Side-chain edits in a minibinder against a Streptomyces regulator

The target was a helix-turn-helix transcriptional regulator from Streptomyces.

Target sequence: MEPQRNQDPARVRRKRIEAGLTQIALAAQAGLSTAHMSCIERGERGASPKVLDRLATALDCEIADLMPPLAVPVSGSAA

Starting binder sequence: DAEREIRRAAARLFRRFVRSNRDKLANPARLSRREKREIRRLLDRAIARLGRELGLSTRRQRRAFREGAAPVRRALRAILAQP

Co-folded model of the target and the binder:
Amino acid sequence: MEPQRNQDPARVRRKRIEAGLTQIALAAQAGLSTAHMSCIERGERGASPKVLDRLATALDCEIADLMPPLAVPVSGSAA
Amino acid sequence: DAEREIRRAAARLFRRFVRSNRDKLANPARLSRREKREIRRLLDRAIARLGRELGLSTRRQRRAFREGAAPVRRALRAILAQP
Repeated sequence: MEPQRNQDPARVRRKRIEAGLTQIALAAQAGLSTAHMSCIERGERGASPKVLDRLATALDCEIADLMPPLAVPVSGSAA
Repeated sequence: DAEREIRRAAARLFRRFVRSNRDKLANPARLSRREKREIRRLLDRAIARLGRELGLSTRRQRRAFREGAAPVRRALRAILAQP
């Protein structure tokens, strides 16, 4: 599988809620419009690497926390 | 690195600040000019306290702190400017 560049929308939303931030507050801190942030959380837009880095910094988490897991059920131990 | 950790500290400060002021910041158009000044002043005080707590003793540390605090101040200004 190619490296995943798109975020997991549910994980982004969960991390934002855990951080206690509204979409407006997180968008402003990450340098995004509120509409852009909303699209990212709905999965309508993919987050670029730079956007993911800004979100991870604002949320005080790792980029991997905002992405789908890499494990594929078919061969989890053989990577 | 030290710059990343300073930015993370500033980001944590901002998250706590937004949480503590959630009701006001959710509806910024309802805030008077005086209330907006008060909120900006509160953030400035929190940033200053963080700077003291971090023990910034070198020019490089102070620069990193200013650079880490700038997005936080810009974010508050953007929130408060919403119609």

Every structure and effect described here came from a computer prediction of the complex, not from measurement.

The first design changed binder alanine 75 to glutamine, and predicted binding was reduced. The alanine, on helix 3, had rested against target Gln29, whereas the variant could not be placed reliably. A longer polar side chain may not have fitted there, and the starting sequence remained the parent.

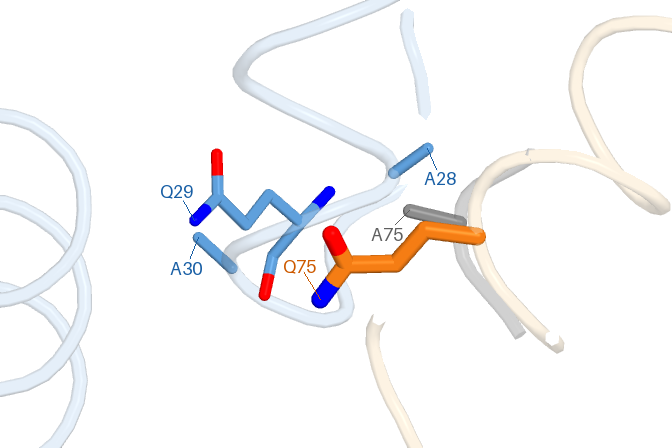
Alanine 75 to glutamine, overlaid on the parent's pose, with the old side chain gray, the new one orange and target Ala28, Gln29 and Ala30 blue. Dashes in these pictures mark polar contacts in a single prediction; only those that persist from model to model count as bonds in the text.

With isoleucine 79 to tryptophan, the modelled interface deteriorated. One turn further along helix 3, Ile79 had made a nonpolar contact with target Ala25. No dependable arrangement emerged for the variant, perhaps because the indole ring was too bulky to lie between the helices.

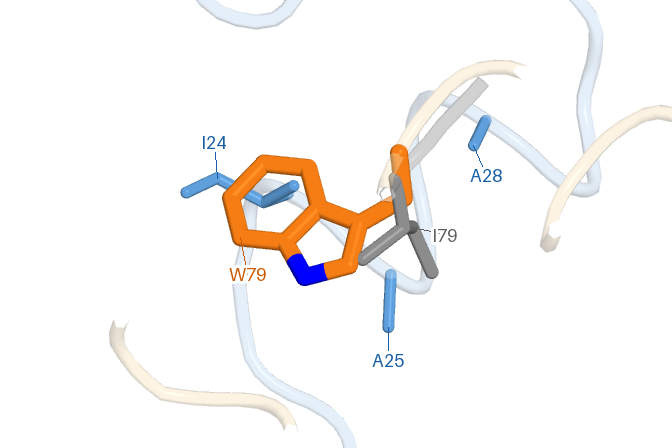
Isoleucine 79 to tryptophan, overlaid on the parent's pose, with target Ile24, Ala25 and Ala28.

On helix 1, arginine 8 to threonine reduced predicted binding. Arg8 had lain against target Asp60 and formed a salt bridge with it. The variant's position was uncertain, but a short, neutral threonine could not have supplied that charge pair.

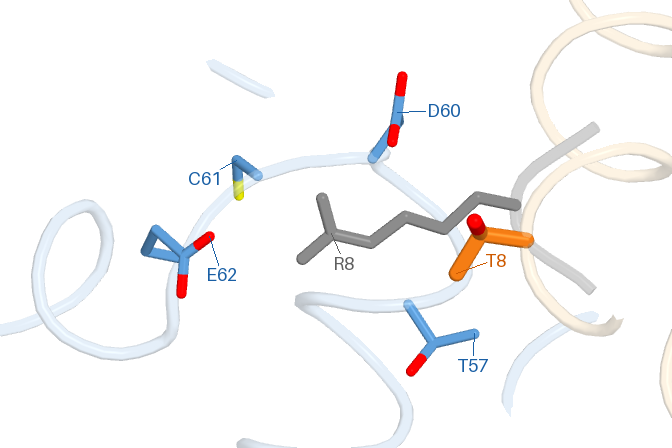
Arginine 8 to threonine, with target Thr57, Asp60, Cys61 and Glu62.

The next edit was aspartate 1 to serine, and the modelled interface improved greatly. Neither residue, at the binder's amino terminus, made a lasting contact with the target. Elsewhere, binder Arg74 gained packing against target Ala28 and a hydrogen bond to its backbone. The contacts did not explain how a terminal edit brought this about. This design became the parent.

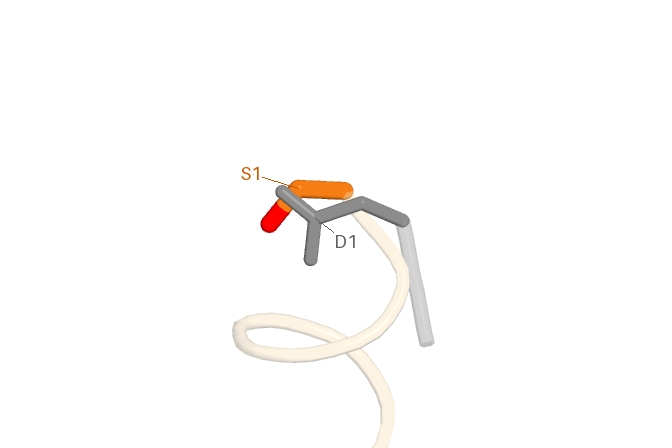
Aspartate 1 to serine, with no target residue near enough to draw.

Arginine 15 to methionine, together with alanine 75 to tyrosine, sharply reduced predicted binding. In the parent, Arg15 on helix 1 touched target Ala19 and hydrogen-bonded to the backbone of target Leu59, while binder Ala75 sat against target Ala25 and Gln29. The variant had no convincing placement. Methionine's lack of a side-chain hydrogen-bond donor or tyrosine's bulk could have been responsible, and this design could not separate them.

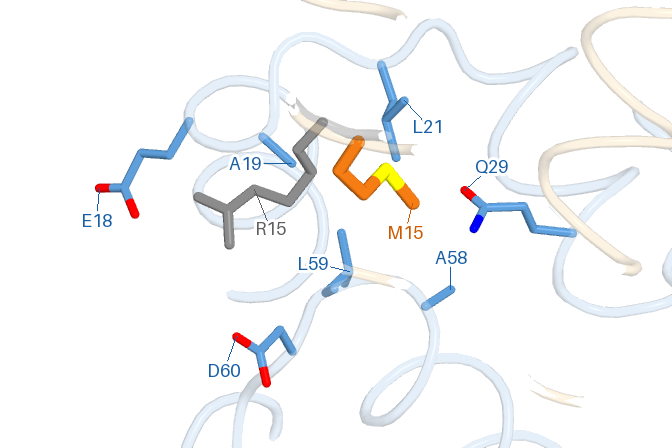
Arginine 15 to methionine, overlaid on the parent's pose, with target residues including Ala19, Leu21 and Leu59.

Arginine 15 to phenylalanine, made alone, caused the modelled interface to deteriorate badly. The contacts with target Ala19 and Leu59 gave way to a poorly defined complex. A rigid nonpolar ring was probably ill suited to a site that offered a backbone hydrogen bond.

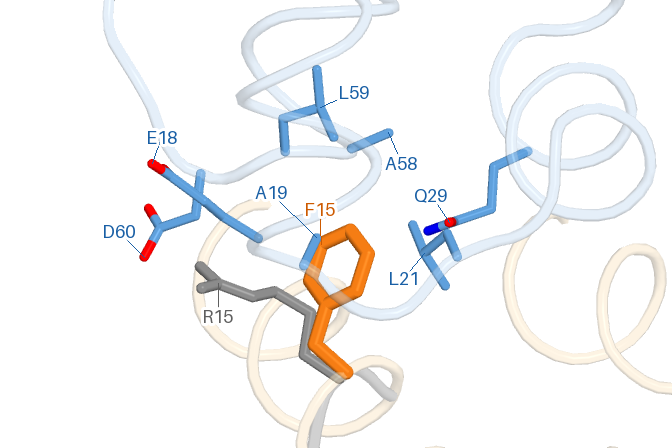
Arginine 15 to phenylalanine, overlaid on the parent's pose, with target residues including Ala19, Leu59 and Asp60.

After arginine 8 to phenylalanine, predicted binding was much reduced. The parent's Arg8 lay against target Thr57 and Asp60, paired with the Asp60 carboxylate and hydrogen-bonded to the Cys61 backbone. With phenylalanine, the binder's position became unreliable. Taken with the threonine result, this suggested that the site needed arginine's charge and hydrogen bonding, which bulk could not replace.

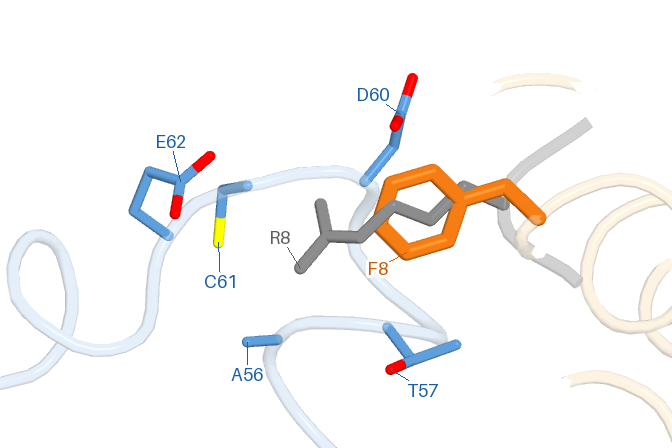
Arginine 8 to phenylalanine, with target Ala56, Thr57, Asp60, Cys61 and Glu62.

Two edits on helix 2, arginine 33 to glutamate and alanine 46 to glutamate, improved predicted binding. Neither position touched the target consistently before or after, and a salt bridge from binder Arg4 to target Glu62 was lost, so the contacts offered no explanation. Lowering the positive charge of this arginine-rich binder may have helped, though neither edit could be credited alone. Both were carried into the new parent.

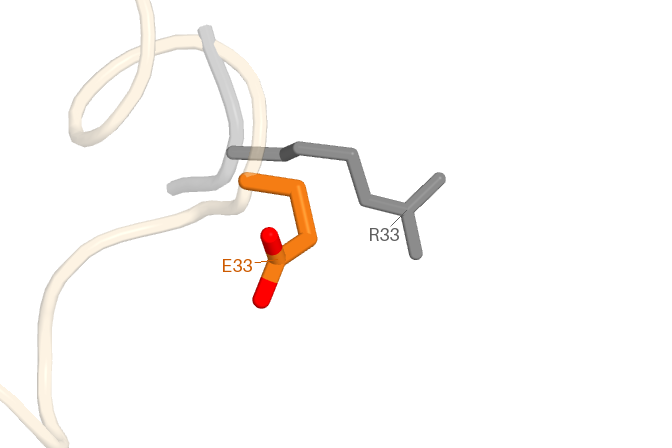
Arginine 33 to glutamate, with no target residue close enough to show.

The modelled interface deteriorated markedly with arginine 15 to valine. Valine kept the contact with target Ala19, the only one Arg15 made in this parent. The binder shifted, however, so that its Arg74 lost the hydrogen bond to the target Ala28 backbone and its Ala75 left target Ala25. A short, branched side chain on helix 1 seemed to have altered the seating of helix 3.

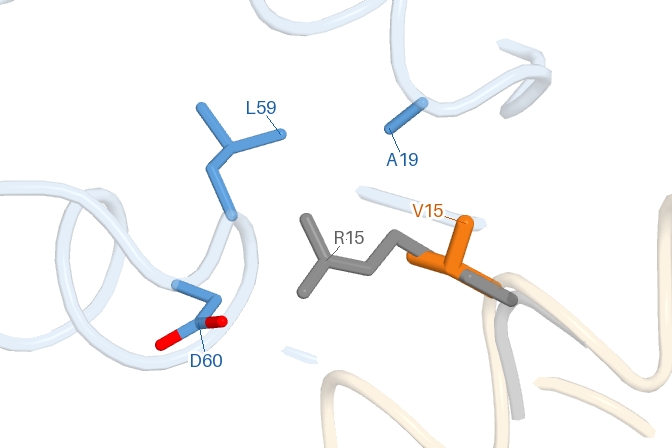
Arginine 15 to valine, with target Ala19, Leu59 and Asp60.

Changing arginine 15 to glutamine improved the modelled interface. Gln15 still touched target Ala19 and added a hydrogen bond to the Leu59 backbone, as arginine had done in an earlier parent. Positive charge was evidently dispensable here. The likelier requirement was a flexible side chain ending in a hydrogen-bond donor, which methionine, phenylalanine and valine could not offer. This design became the parent.

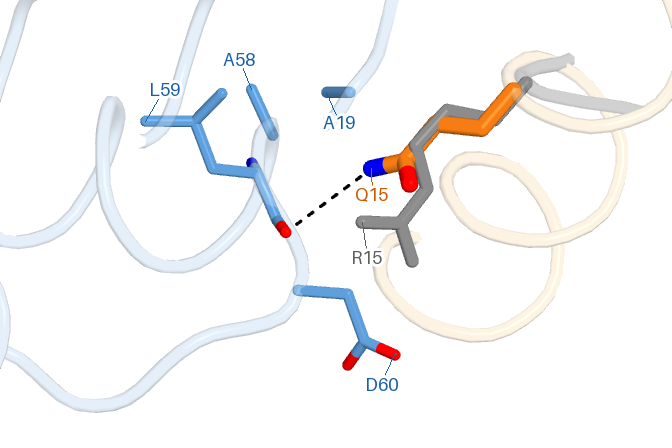
Arginine 15 to glutamine, with target Ala19, Ala58, Leu59 and Asp60.

At the neighbouring position, phenylalanine 14 to arginine greatly reduced predicted binding. Phe14 had packed against target Leu21, and the variant found no well-defined pose. A charged group was presumably a poor partner for that hydrophobic side chain.

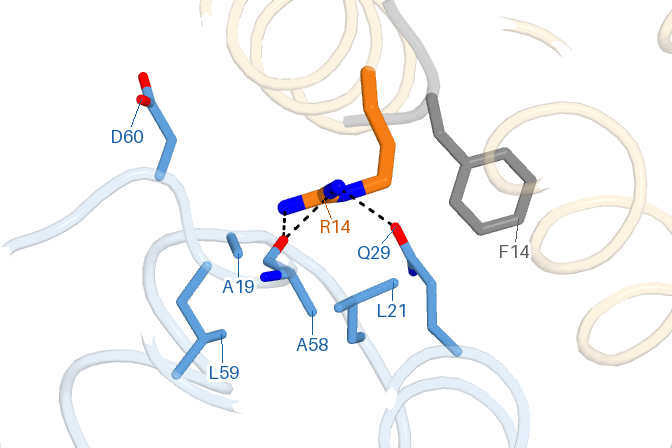
Phenylalanine 14 to arginine, with target residues including Ala19, Leu21 and Gln29.

Predicted binding was reduced by arginine 74 to glutamate. From helix 3, Arg74 had leaned on target Ala28 and hydrogen-bonded to the backbones of Ala28 and Gln29. Glutamate only grazed Ala28, and binder Val72 also lost contact with target Gln29. Backbone carbonyls near the end of a helix suit a positive donor, so an acidic side chain probably had little to hold there.

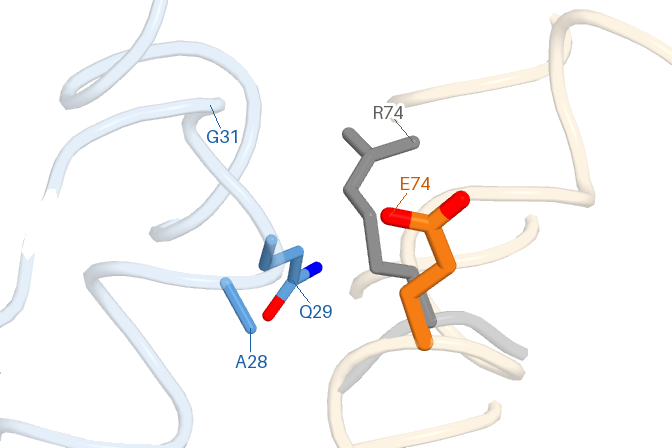
Arginine 74 to glutamate, with target Ala28, Gln29 and Gly31.

With phenylalanine 14 to isoleucine, the modelled interface deteriorated severely. Where the ring had rested on target Leu21, there was now no trustworthy arrangement to inspect. Since both isoleucine and arginine fared poorly, the site probably depended on the ring's size and shape as well as its hydrophobicity.

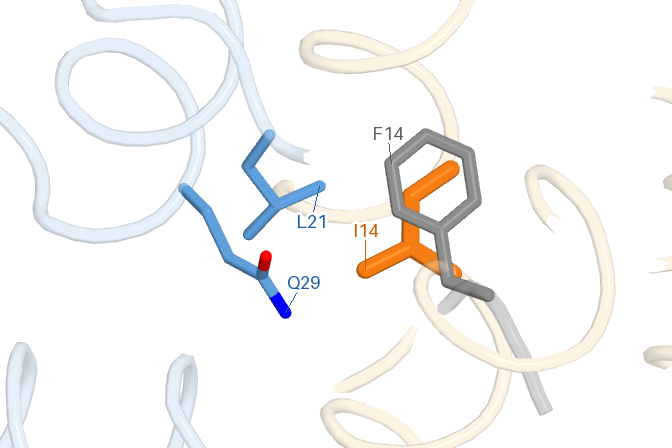
Phenylalanine 14 to isoleucine, with target Leu21 and Gln29.

The next design combined alanine 11 to serine with alanine 78 to arginine, and predicted binding was strongly reduced. On helix 1, Ser11 kept alanine's contact with target Ala58 and added hydrogen bonds to target Gln29 and the Thr57 backbone. On helix 3, Ala78 had only brushed target Ile24 and Ala28, whereas Arg78 lay against Ala28 and hydrogen-bonded to target Thr34 and the Leu32 backbone. Binder Phe14 gained contact with target Gln29, but binder Arg74 lost its packing on Ala28 and its bond to the Gln29 backbone. The new hydrogen bonds may not have repaid the cost of burying polar groups and disturbing Arg74, though neither edit could be singled out.

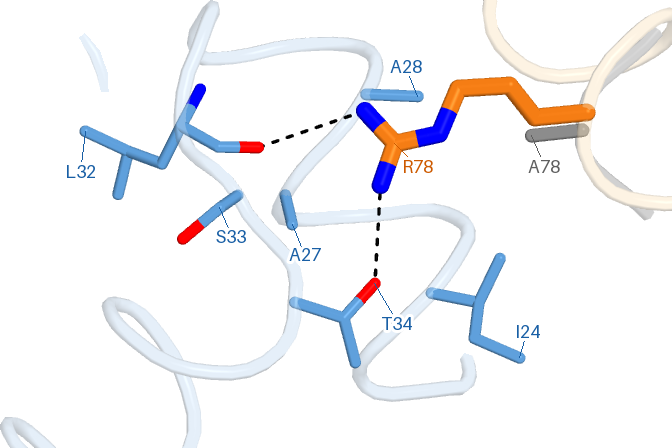
Alanine 78 to arginine, with target residues including Ile24, Ala28, Leu32 and Thr34.

Alanine 11 to histidine made the modelled interface deteriorate sharply. The alanine's methyl group had fitted against target Ala58, and with histidine the binder could not be positioned with any certainty. The helices probably approached too closely there to admit a ring.

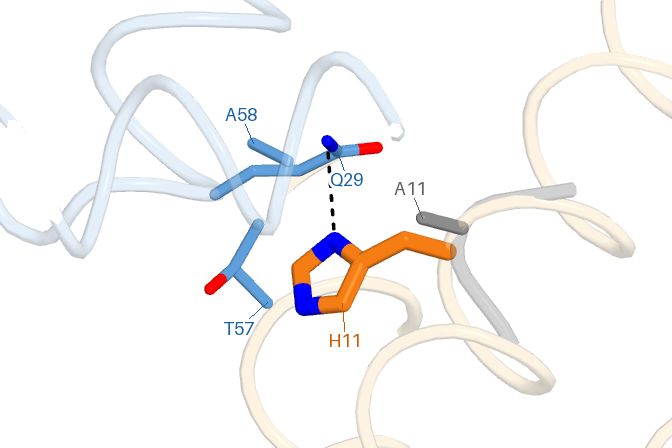
Alanine 11 to histidine, with target Gln29, Thr57 and Ala58.

Pairing phenylalanine 14 to arginine with arginine 74 to methionine left predicted binding far below the parent's. The edits removed both the ring that met target Leu21 and the donor to the target Ala28 and Gln29 backbones, and no reliable complex emerged. The edit at position 14 had been very damaging alone, so methionine's share remained unknown.

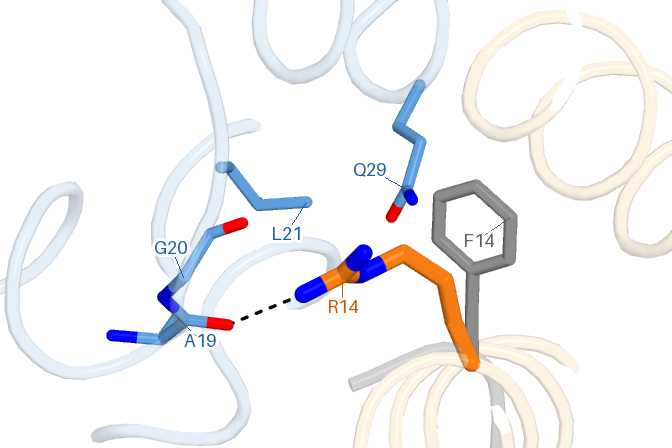
Phenylalanine 14 to arginine, with target Ala19, Gly20, Leu21 and Gln29.

With proline 71 to alanine, predicted binding was essentially unchanged. Either residue, on helix 3, touched target Gln29. Binder Arg8 traded its backbone hydrogen bond from target Cys61 to Asp60, and gained packing on Cys61 and a salt bridge to Glu62, while binder Arg7 lost contact with target Thr57. These rearrangements brought no clear advantage, and the parent was kept.

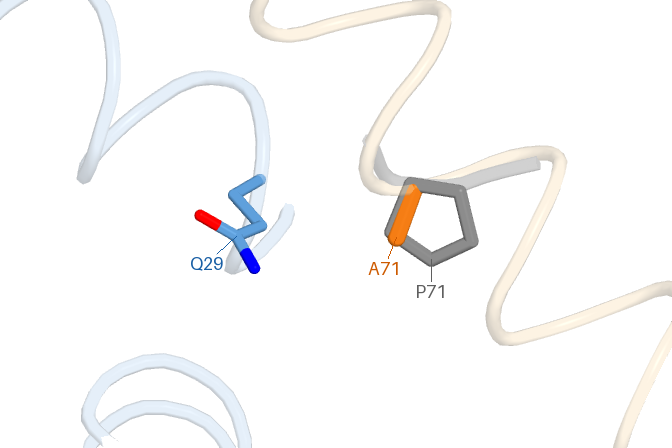
Proline 71 to alanine, with target Gln29.

The best design overall carried aspartate 1 to serine, arginine 15 to glutamine, arginine 33 to glutamate and alanine 46 to glutamate. Its interface was modelled with confidence, and its predicted binding was greatly improved over the start.

Final binder sequence: SAEREIRRAAARLFQRFVRSNRDKLANPARLSEREKREIRRLLDREIARLGRELGLSTRRQRRAFREGAAPVRRALRAILAQP

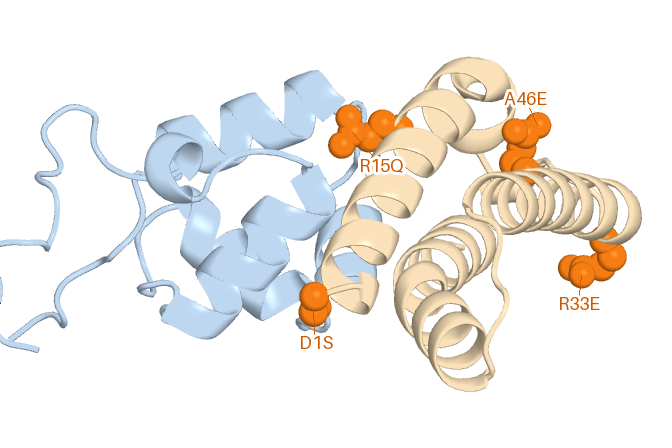
The whole final complex, with the target pale blue, the binder pale orange and the side chains that differ from the start as orange spheres.

The predictions favored an interface carried by binder helices 1 and 3. On helix 1, they favored arginine at position 8 to pair with target Asp60, a small alanine at 11 against target Ala58, phenylalanine at 14 against target Leu21, and a flexible donor at 15, preferably glutamine, for the target Leu59 backbone. Binder Arg4, Arg12 and Arg19 added polar contacts with target Asp53, Asp60 and the Glu18 backbone, respectively, although those positions were never varied.

On helix 3, the predictions favored arginine at 74 for the backbones of target Ala28 and Gln29, with alanine at 75 and isoleucine at 79 fitting against target Ala25, while position 71 accepted proline or alanine. Away from the interface, they preferred serine at 1 and the glutamate pair on helix 2, for reasons that stayed unclear. The changes to avoid were enlarging the closely packed residues at 11, 75 and 79, giving up the arginines at 8 and 74 or the ring at 14, putting a nonpolar residue at 15, and adding hydrogen bonds at the expense of existing contacts.